# Mutations in an antibody Fv designed against an archaeal nascent polypeptide-associated complex protein

The target was the nascent polypeptide-associated complex protein from Sulfolobaceae. The site comprised a short helix near its N terminus, the flanking segments and neighboring strands.

Target sequence: MKPKPSQFKNLERMLGLKTEQLDAVKVTIELKDKILIIENPTVIKMIAQGQEIYSVIGEAKEAQKEEPKVEIKDEDVKFVMEQTGKGEQEVKEALQKANGDIAKAILLLTGQET

Starting Fv: VH: QVKLVQSGAEVKKPGASVKVSCKASGYISPLLVIAWVRQAPGQGLEWIGEILPSKGLTNYAQKFQGRATMTADTSTSTVYMELSSLRSEDTAVYYCARIDVLSQGMDVWGQGTTVTVSS VL: DIQMTQSPSSLSASVGDRVTITCQASQDIKYKLNWYQQKPGKAPKLLIYYAKALESGVPSRFSGSGSGTDYTFTISSLQPEDIATYYCQQSYGDESTFGGGTKVEIK

Folding the sequences together gives this model.
Amino acid sequence: MKPKPSQFKNLERMLGLKTEQLDAVKVTIELKDKILIIENPTVIKMIAQGQEIYSVIGEAKEAQKEEPKVEIKDEDVKFVMEQTGKGEQEVKEALQKANGDIAKAILLLTGQET
Amino acid sequence: QVKLVQSGAEVKKPGASVKVSCKASGYISPLLVIAWVRQAPGQGLEWIGEILPSKGLTNYAQKFQGRATMTADTSTSTVYMELSSLRSEDTAVYYCARIDVLSQGMDVWGQGTTVTVSS
Amino acid sequence: DIQMTQSPSSLSASVGDRVTITCQASQDIKYKLNWYQQKPGKAPKLLIYYAKALESGVPSRFSGSGSGTDYTFTISSLQPEDIATYYCQQSYGDESTFGGGTKVEIK
Repeated sequence: MKPKPSQFKNLERMLGLKTEQLDAVKVTIELKDKILIIENPTVIKMIAQGQEIYSVIGEAKEAQKEEPKVEIKDEDVKFVMEQTGKGEQEVKEALQKANGDIAKAILLLTGQET
Repeated sequence: QVKLVQSGAEVKKPGASVKVSCKASGYISPLLVIAWVRQAPGQGLEWIGEILPSKGLTNYAQKFQGRATMTADTSTSTVYMELSSLRSEDTAVYYCARIDVLSQGMDVWGQGTTVTVSS
Repeated sequence: DIQMTQSPSSLSASVGDRVTITCQASQDIKYKLNWYQQKPGKAPKLLIYYAKALESGVPSRFSGSGSGTDYTFTISSLQPEDIATYYCQQSYGDESTFGGGTKVEIK
């Protein structure tokens, strides 16, 4: 039997809030310096006084942020190929790892791999 | 941390009323909700109702509608549950408990008040 | 009114055993189900809320699962201090209701 519209008959109505559990598989929290990943979390959405609040319960695991792809210039690729004797694909991968730093990419390909 | 301290044991005759108090101490939120739950000897838990003291709002189980009355004195941070027209079946331990807004569970309980109804 | 059918009413198990308790609601309660532990002579203690969320300070051997009308409480490895009666409670309906309880004993 439905409660009367003008009466507060349960906790959520008394408090002026509404909650809903979300069937989430994963929650990802991107911080300035890392990512937190929570697998199989309990996620509760609460709407209170026009505000949405999300409660996330579970064990978080840290992960590194994916670095932004750096634009790799063709001239830099050619220069590193000339300096190292390595192929185009290998040089591009080294430059990506080195975040566009030519000196670092050369070290990756020639001197520091031992 | 919130603590709930209840009034002492009561012995009543059938047909009388009993009023149990529950004093909250510590941080008292305007969103404090107090539930009342009883347990007859050897039996399970039975929900009676709940009160939001800041607004004087109450919610009663149908079984207790008309017999149970919950009130609050916000100046003393105390809630009361009064049960009228007592019968032997009302013999129980009566608990108050805080309902936590986030979990919506009863996460802090009073120590219980034994009410005995006998002739 | 939402009726909660809790089973079994009692059980006896050995230390280290996996213990499972079930609650069935008479209608969908949308995960709004809590589990409590009560030791003799004590007030109940909240263990699990929202069907599966563990209350702070509760050992990880306790867990909850389920949805809709069917919910399960599990103790993965029963310990001597887990001797108690366990109750489920729904908070979805206009009235809150408890299951009948499950008394857990050690053999």

All structures and effects on binding described here were computed, and none was measured. The prefixes H: and L: mark the binder's heavy and light chains, and target residues carry no prefix. Numbering is sequential along each chain.

Initially, the heavy chain covered the helix residues L11, M14 and L15, while the light chain met E12, T19, Q21, T42, I44 and I57. Each trial was made on, and compared with, the best design so far, termed the incumbent.

## Trial 1: H:I51→G + L:K32→E + L:Y49→L

Of the residues replaced, H:I51 in CDR-H2 grazed M14, and framework residue L:Y49 lay against I57. L:K32 in CDR-L1 formed a salt bridge with E12 and hydrogen bonds with T19.

The combination was predicted to be severely damaging and was discarded. No reliable bound arrangement emerged. Repulsion between the new glutamate and E12 was a plausible cause, although the mutations were not separated.

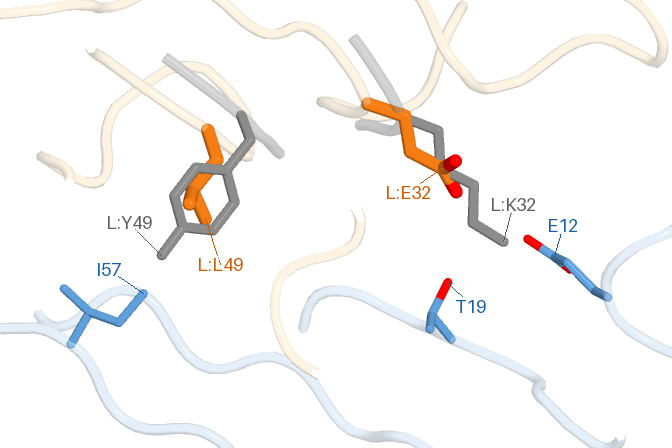
L:K32→E + L:Y49→L near E12, T19 and I57, with old side chains in gray, new ones in orange and target residues in blue. The close-ups each come from a single predicted structure, whose polar contacts are dashed; the discussion ignores those that don't recur across predictions.

## Trial 2: H:L31→I + H:E50→V + H:N59→Y

H:L31 in CDR-H1 rested on L15. In CDR-H2, H:E50 touched L11 and M14, and H:N59 touched N10.

These mutations were predicted to be neutral, and the starting design remained the incumbent. The isoleucine only brushed L15, the valine retained M14, and the tyrosine reached F8. That aromatic contact may have offset looser packing on the helix.

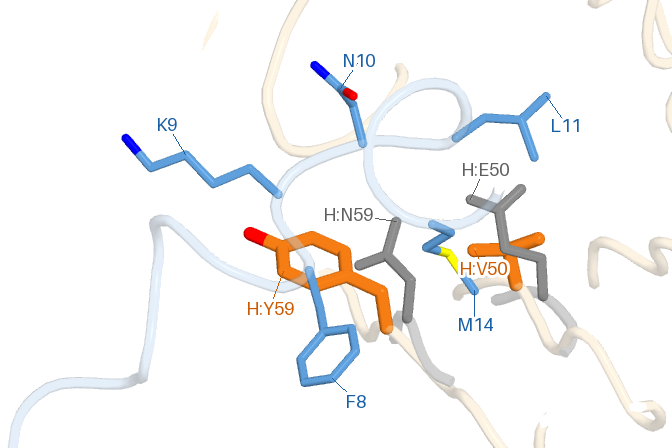
H:N59→Y + H:E50→V with F8, N10, L11 and M14.

## Trial 3: H:I51→W

Tryptophan replaced an isoleucine that had marginal contact with M14. It was predicted to be tolerated but was not adopted. The larger side chain still scarcely reached M14, suggesting that this position contributed little directly. Elsewhere, contacts with M46, N10 and K9 appeared, while H:L31 left L15.

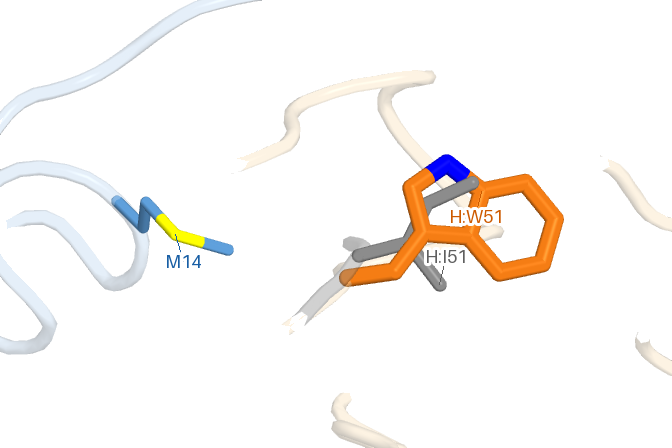
H:I51→W beside M14.

## Trial 4: H:L31→R + H:L57→Y + H:T58→F

Before mutation, H:L31 lay against L15. In CDR-H2, H:L57 packed against M14, which H:T58 only skimmed.

The predicted effect was positive, and this design became the incumbent. H:Y57 spanned S6, F8 and M14. H:F58 packed against S6 and Q7 and formed main-chain hydrogen bonds with the backbone of S6 and F8, while H:Q65 bonded to Q7. H:R31 only grazed L15 and L17. Strand-like pairing with the segment before the helix probably explained the gain, since it satisfies exposed backbone groups, but no single mutation could be credited.

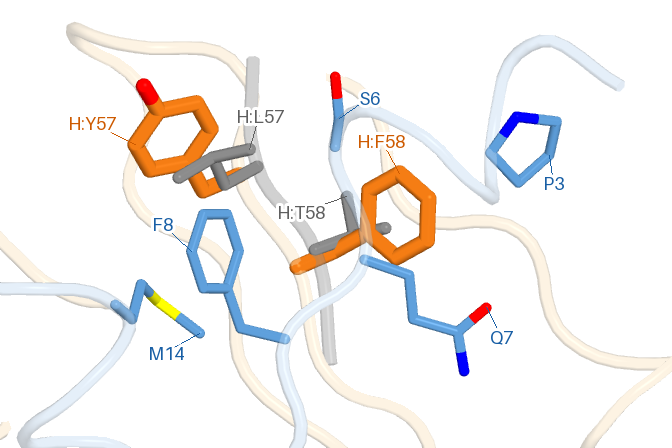
H:T58→F + H:L57→Y with S6, Q7, F8 and M14.

## Trial 5: H:Y57→L + H:F58→T + H:V101→I + L:S91→A

The two aromatic residues along S6–F8 were reverted. Also mutated were H:V101 in CDR-H3, which contacted L15, and L:S91 in CDR-L3, which lightly touched N10.

The set was computed to be unfavorable and was dropped. H:L57 retained F8 and M14, and H:I101 retained L15, but the backbone pairing disappeared. This supported a role for the aromatic pair, although the other two mutations could have contributed.

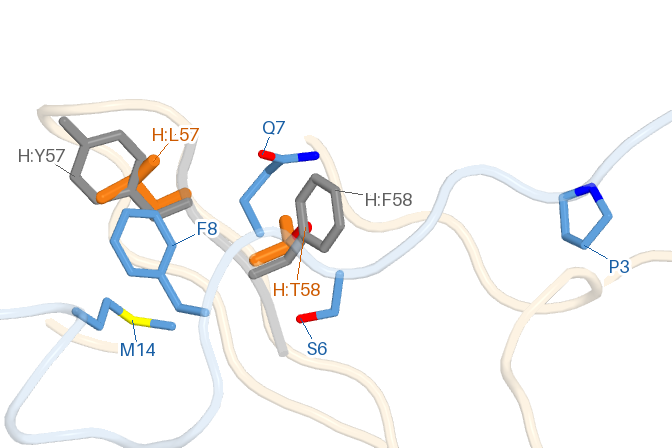
H:F58→T + H:Y57→L with S6, Q7, F8 and M14.

## Trial 6: H:L102→M

H:L102 in CDR-H3 sat against M46. Methionine here was predicted to be neutral, so the leucine stayed. The M46 contact persisted, consistent with an exchange between similarly sized hydrophobic side chains.

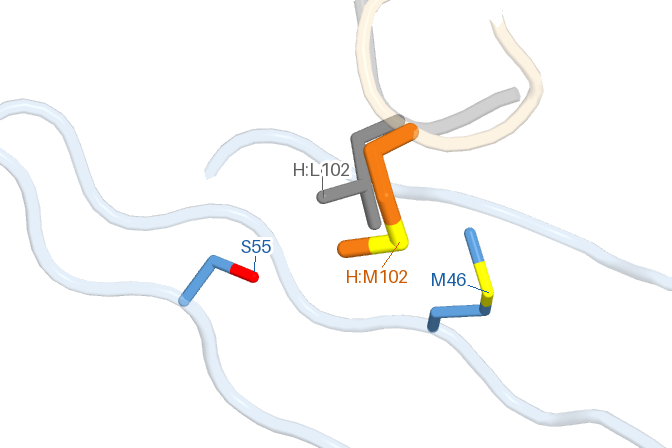
H:L102→M near M46 and S55.

## Trial 7: L:K32→E

The lysine that engaged E12 and T19 became glutamate, this time alone. The predicted effect was strongly negative, and the incumbent stood. The Fv could not be placed on the target with confidence. Charge reversal here was thus sufficient for a loss like that in trial 1, probably because it turned attraction to E12 into repulsion.

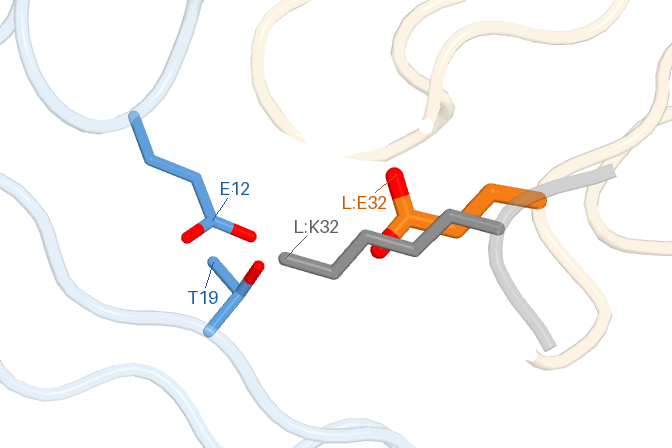
L:K32→E beside E12 and T19.

## Trial 8: H:L52→K + H:L102→F + L:S91→A

H:L52 in CDR-H2 covered M14 and L15, H:L102 met M46, and L:S91 lay at the edge of N10.

Together the mutations were expected to hurt, and none was kept. H:K52 held M14 but not L15, H:F102 stayed on M46, and H:A91 made no persistent contact. H:V33 and H:E50 both lost L11. Placing a charge against the helix's hydrophobic face was a likely, though unisolated, cause.

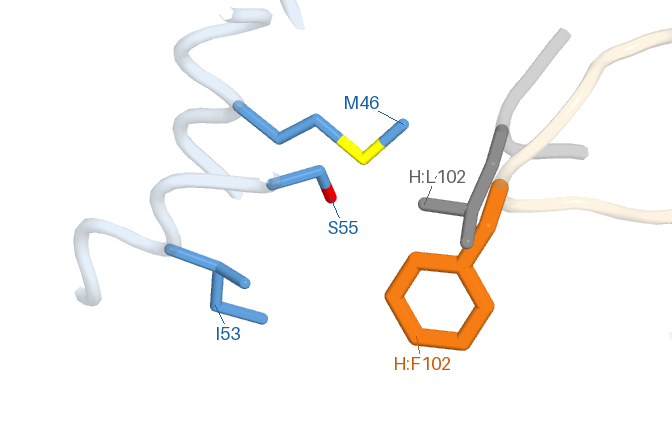
H:L102→F near M46, I53 and S55.

## Trial 9: H:E50→Y + H:V101→Y + L:K32→T

Tyrosines replaced H:E50, which touched L11 and M14, and H:V101, which touched L15. Threonine replaced the lysine bonded to E12 and T19.

This variant was predicted to be highly deleterious and was rejected. The Fv shifted, with H:Y50 on F8 and L11, H:Y101 on L17, and H:F58 no longer bonded to S6. L:T32 had no stable partner. Both the missing salt bridge and crowding by the new rings may have contributed.

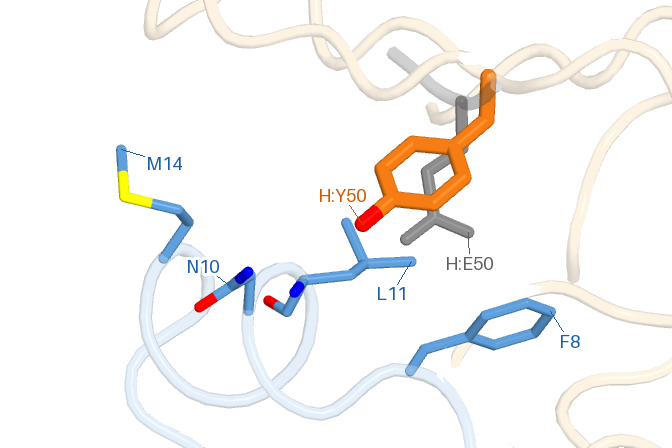
H:E50→Y among F8, N10, L11 and M14.

## Trial 10: L:Y50→W

L:Y50 in CDR-L2 formed a hydrogen bond with T19 and lay against Q21 and I44.

Tryptophan was predicted to be beneficial and entered the incumbent. It covered T19, E20, Q21 and I44, and its backbone bonded to Q21. Further packing appeared at M46, S55 and T42. The broader ring probably fitted this strand surface better, outweighing lost hydrogen bonds to T19 and N10.

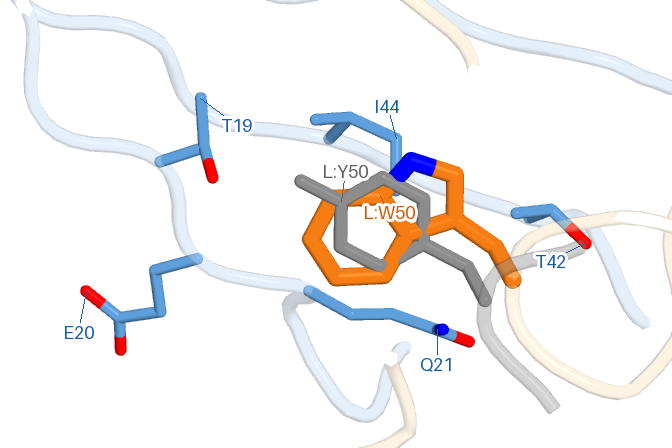
L:Y50→W with T19, E20, Q21 and I44.

## Trial 11: H:G56→T + H:Y57→T + L:K32→N + L:K52→N

In CDR-H2, H:G56 skimmed P5 and S6, and H:Y57 contacted S6, F8 and M14. L:K32 engaged E12 and T19, while L:K52 in CDR-L2 bonded to N40 and the P41 backbone and touched T42.

The combination was computed to be very unfavorable, leaving the incumbent unchanged. The threonines made little contact, and H:F58 lost its bond to S6. L:N32 bonded to K9 instead of its former partners, and L:N52 bonded to T42. Disturbing the backbone pairing and the salt bridge together probably accounted for the large loss.

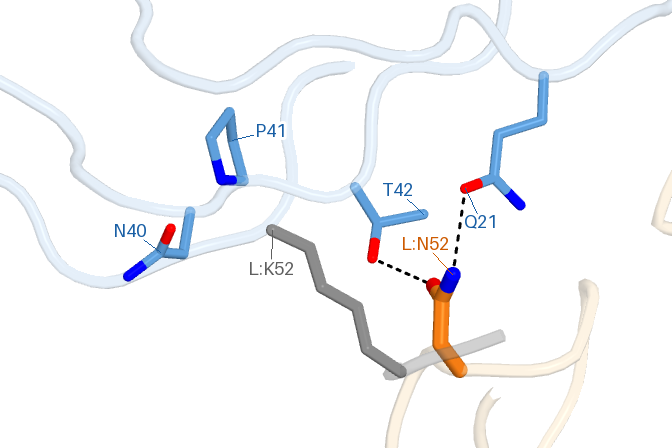
L:K52→N near N40, P41 and T42.

## Trial 12: H:G56→V

Valine replaced the glycine lying close to P5 and S6. This single mutation was expected to hurt greatly and was not retained. H:V56 reached P3, but the bond from H:F58 to S6 was lost, along with some packing on L11 and L15. As with threonine in trial 11, a β-branched residue may have been incompatible with the tight spacing or loop conformation that glycine allowed.

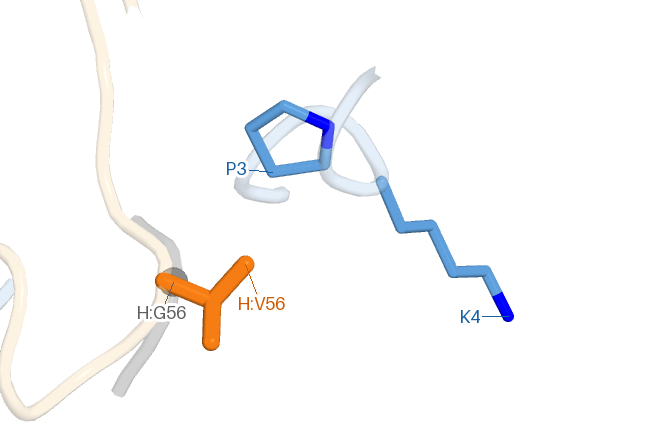
H:G56→V beside P3 and K4.

## Trial 13: H:Y57→I + H:F58→T + H:Q104→L + L:W50→Y

H:Y57 and H:F58 held the segment around S6–F8, and L:W50 covered T19–Q21 and I44. H:Q104 in CDR-H3 touched L11 and formed hydrogen bonds with E12 and T19.

The predicted effect was sharply negative, and the variant was set aside. H:I57 retained F8 and M14, but H:T58 lacked the backbone pairing. H:L104 kept only L11, and L:Y50 only I44. The loss probably reflected several weakened regions, including both that had been extended earlier.

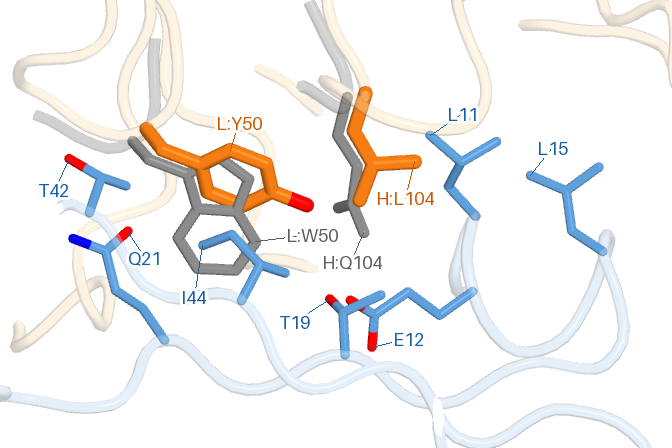
L:W50→Y + H:Q104→L with L11, E12, T19, Q21 and I44.

## Trial 14: H:Q104→M

Only the glutamine contacting L11, E12 and T19 was changed. Methionine was predicted to be severely damaging, so the incumbent stood. It packed against L11 and E12 without the hydrogen bonds, and the Fv moved, drawing H:E50 and H:L52 off M14. In this background, the amide apparently helped to fix the helix's position.

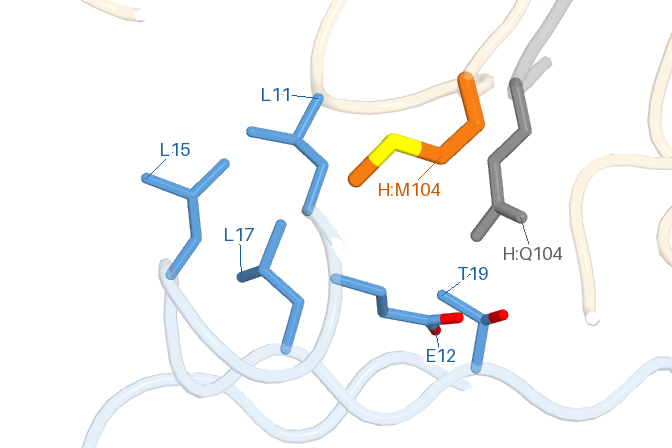
H:Q104→M among L11, E12, L15 and T19.

## Trial 15: H:Q104→V

The same glutamine, bonded to E12 and T19, was shortened to valine. This was computed to be unfavorable, though less so than methionine, and was not kept. Valine scarcely reached L11. It also forfeited the hydrogen bonds, but its smaller size may have disturbed the surroundings less.

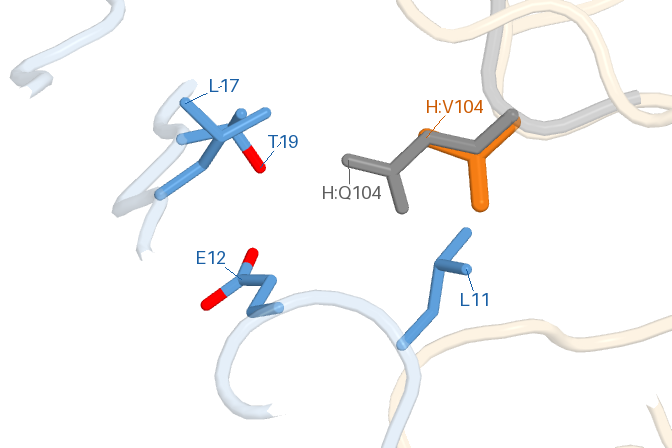
H:Q104→V near L11, E12, L17 and T19.

## Trial 16: H:P53→A + H:Q104→M + L:A53→P + L:S91→W

Neither H:P53 in CDR-H2 nor L:S91 had a persistent target contact. H:Q104 engaged L11, E12 and T19, and L:A53 in CDR-L2 rested on T42 and I57.

The set was predicted to be advantageous, and all four mutations were carried forward. H:M104 now packed against L11 and L15, and L:W91 against E12. L:P53 retained T42 and I57, while H:A53 remained out of contact. H:R31, L:K32 and L:K52 gained hydrogen bonds to the backbone of L15, T19 and N40, respectively.

Given trial 14, the effect of methionine depended on the accompanying mutations. The tryptophan may have occupied the space beside E12 and steered methionine toward the leucines, but that pair was never tested alone.

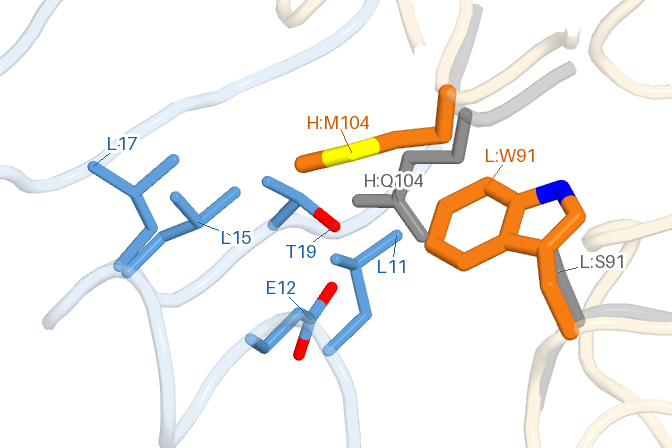
H:Q104→M + L:S91→W with L11, E12, L15 and T19.

## Trial 17: L:Y31→R

L:Y31 in CDR-L1 lay against Q21 and formed a hydrogen bond with D23. Arginine was predicted to be tolerated without improvement, and tyrosine was retained. The arginine kept the Q21 packing, bonded to its backbone and formed a salt bridge with D23, while H:V33 lost L15. The added polar contacts did not by themselves explain the flat outcome.

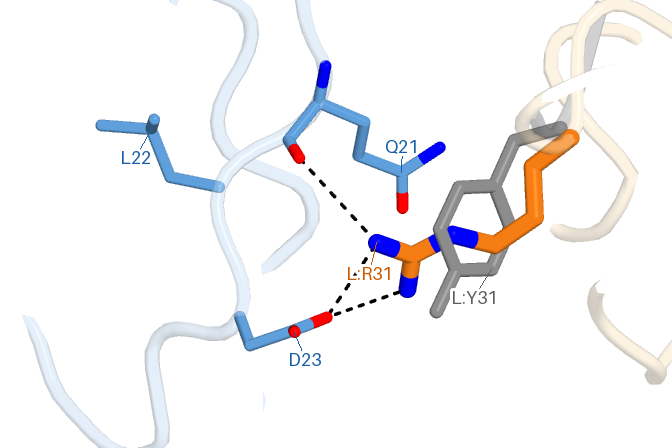
L:Y31→R beside Q21, L22 and D23.

## Final design and preferences of the site

The design from trial 16 was the best overall. Relative to the start, its mutations were together predicted to be strongly beneficial, although confidence in the modelled interface was moderate.

Final Fv: VH: QVKLVQSGAEVKKPGASVKVSCKASGYISPRLVIAWVRQAPGQGLEWIGEILASKGYFNYAQKFQGRATMTADTSTSTVYMELSSLRSEDTAVYYCARIDVLSMGMDVWGQGTTVTVSS VL: DIQMTQSPSSLSASVGDRVTITCQASQDIKYKLNWYQQKPGKAPKLLIYWAKPLESGVPSRFSGSGSGTDYTFTISSLQPEDIATYYCQQWYGDESTFGGGTKVEIK

It carried H:L31→R + H:P53→A + H:L57→Y + H:T58→F + H:Q104→M + L:Y50→W + L:A53→P + L:S91→W.

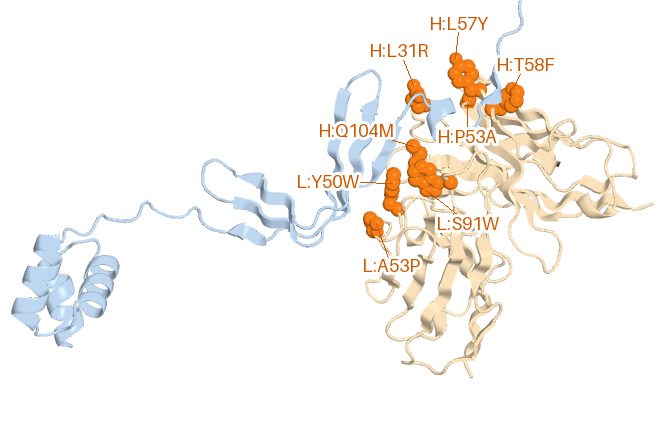
The final complex, with the target in pale blue, the binder in pale orange and side chains that differ from the start as orange spheres.

The predictions favored a largely nonpolar cover for L11, M14 and L15, including H:V33, H:L52, H:I99 and H:M104, with the positive charge of L:K32 facing E12. Before the helix, they favored the aromatic pair H:Y57 and H:F58, with backbone pairing to S6 and F8 and an adjacent glycine, H:G56. Beyond it, they favored the broad ring of L:W50 over T19–Q21 and I44. Position H:104 did best with hydrogen-bonding glutamine, except when methionine arrived together with L:W91, L:P53 and H:A53.

The single substitutions tried at H:51, H:102 and L:31 made little predicted difference. The predictions argued against reversing the charge of L:K32, placing a branched residue at H:56 or making H:104 hydrophobic in isolation. On the weaker evidence of combined mutations, they also disfavored short neutral residues at L:32, lysine at H:52 and removal of the aromatic pair.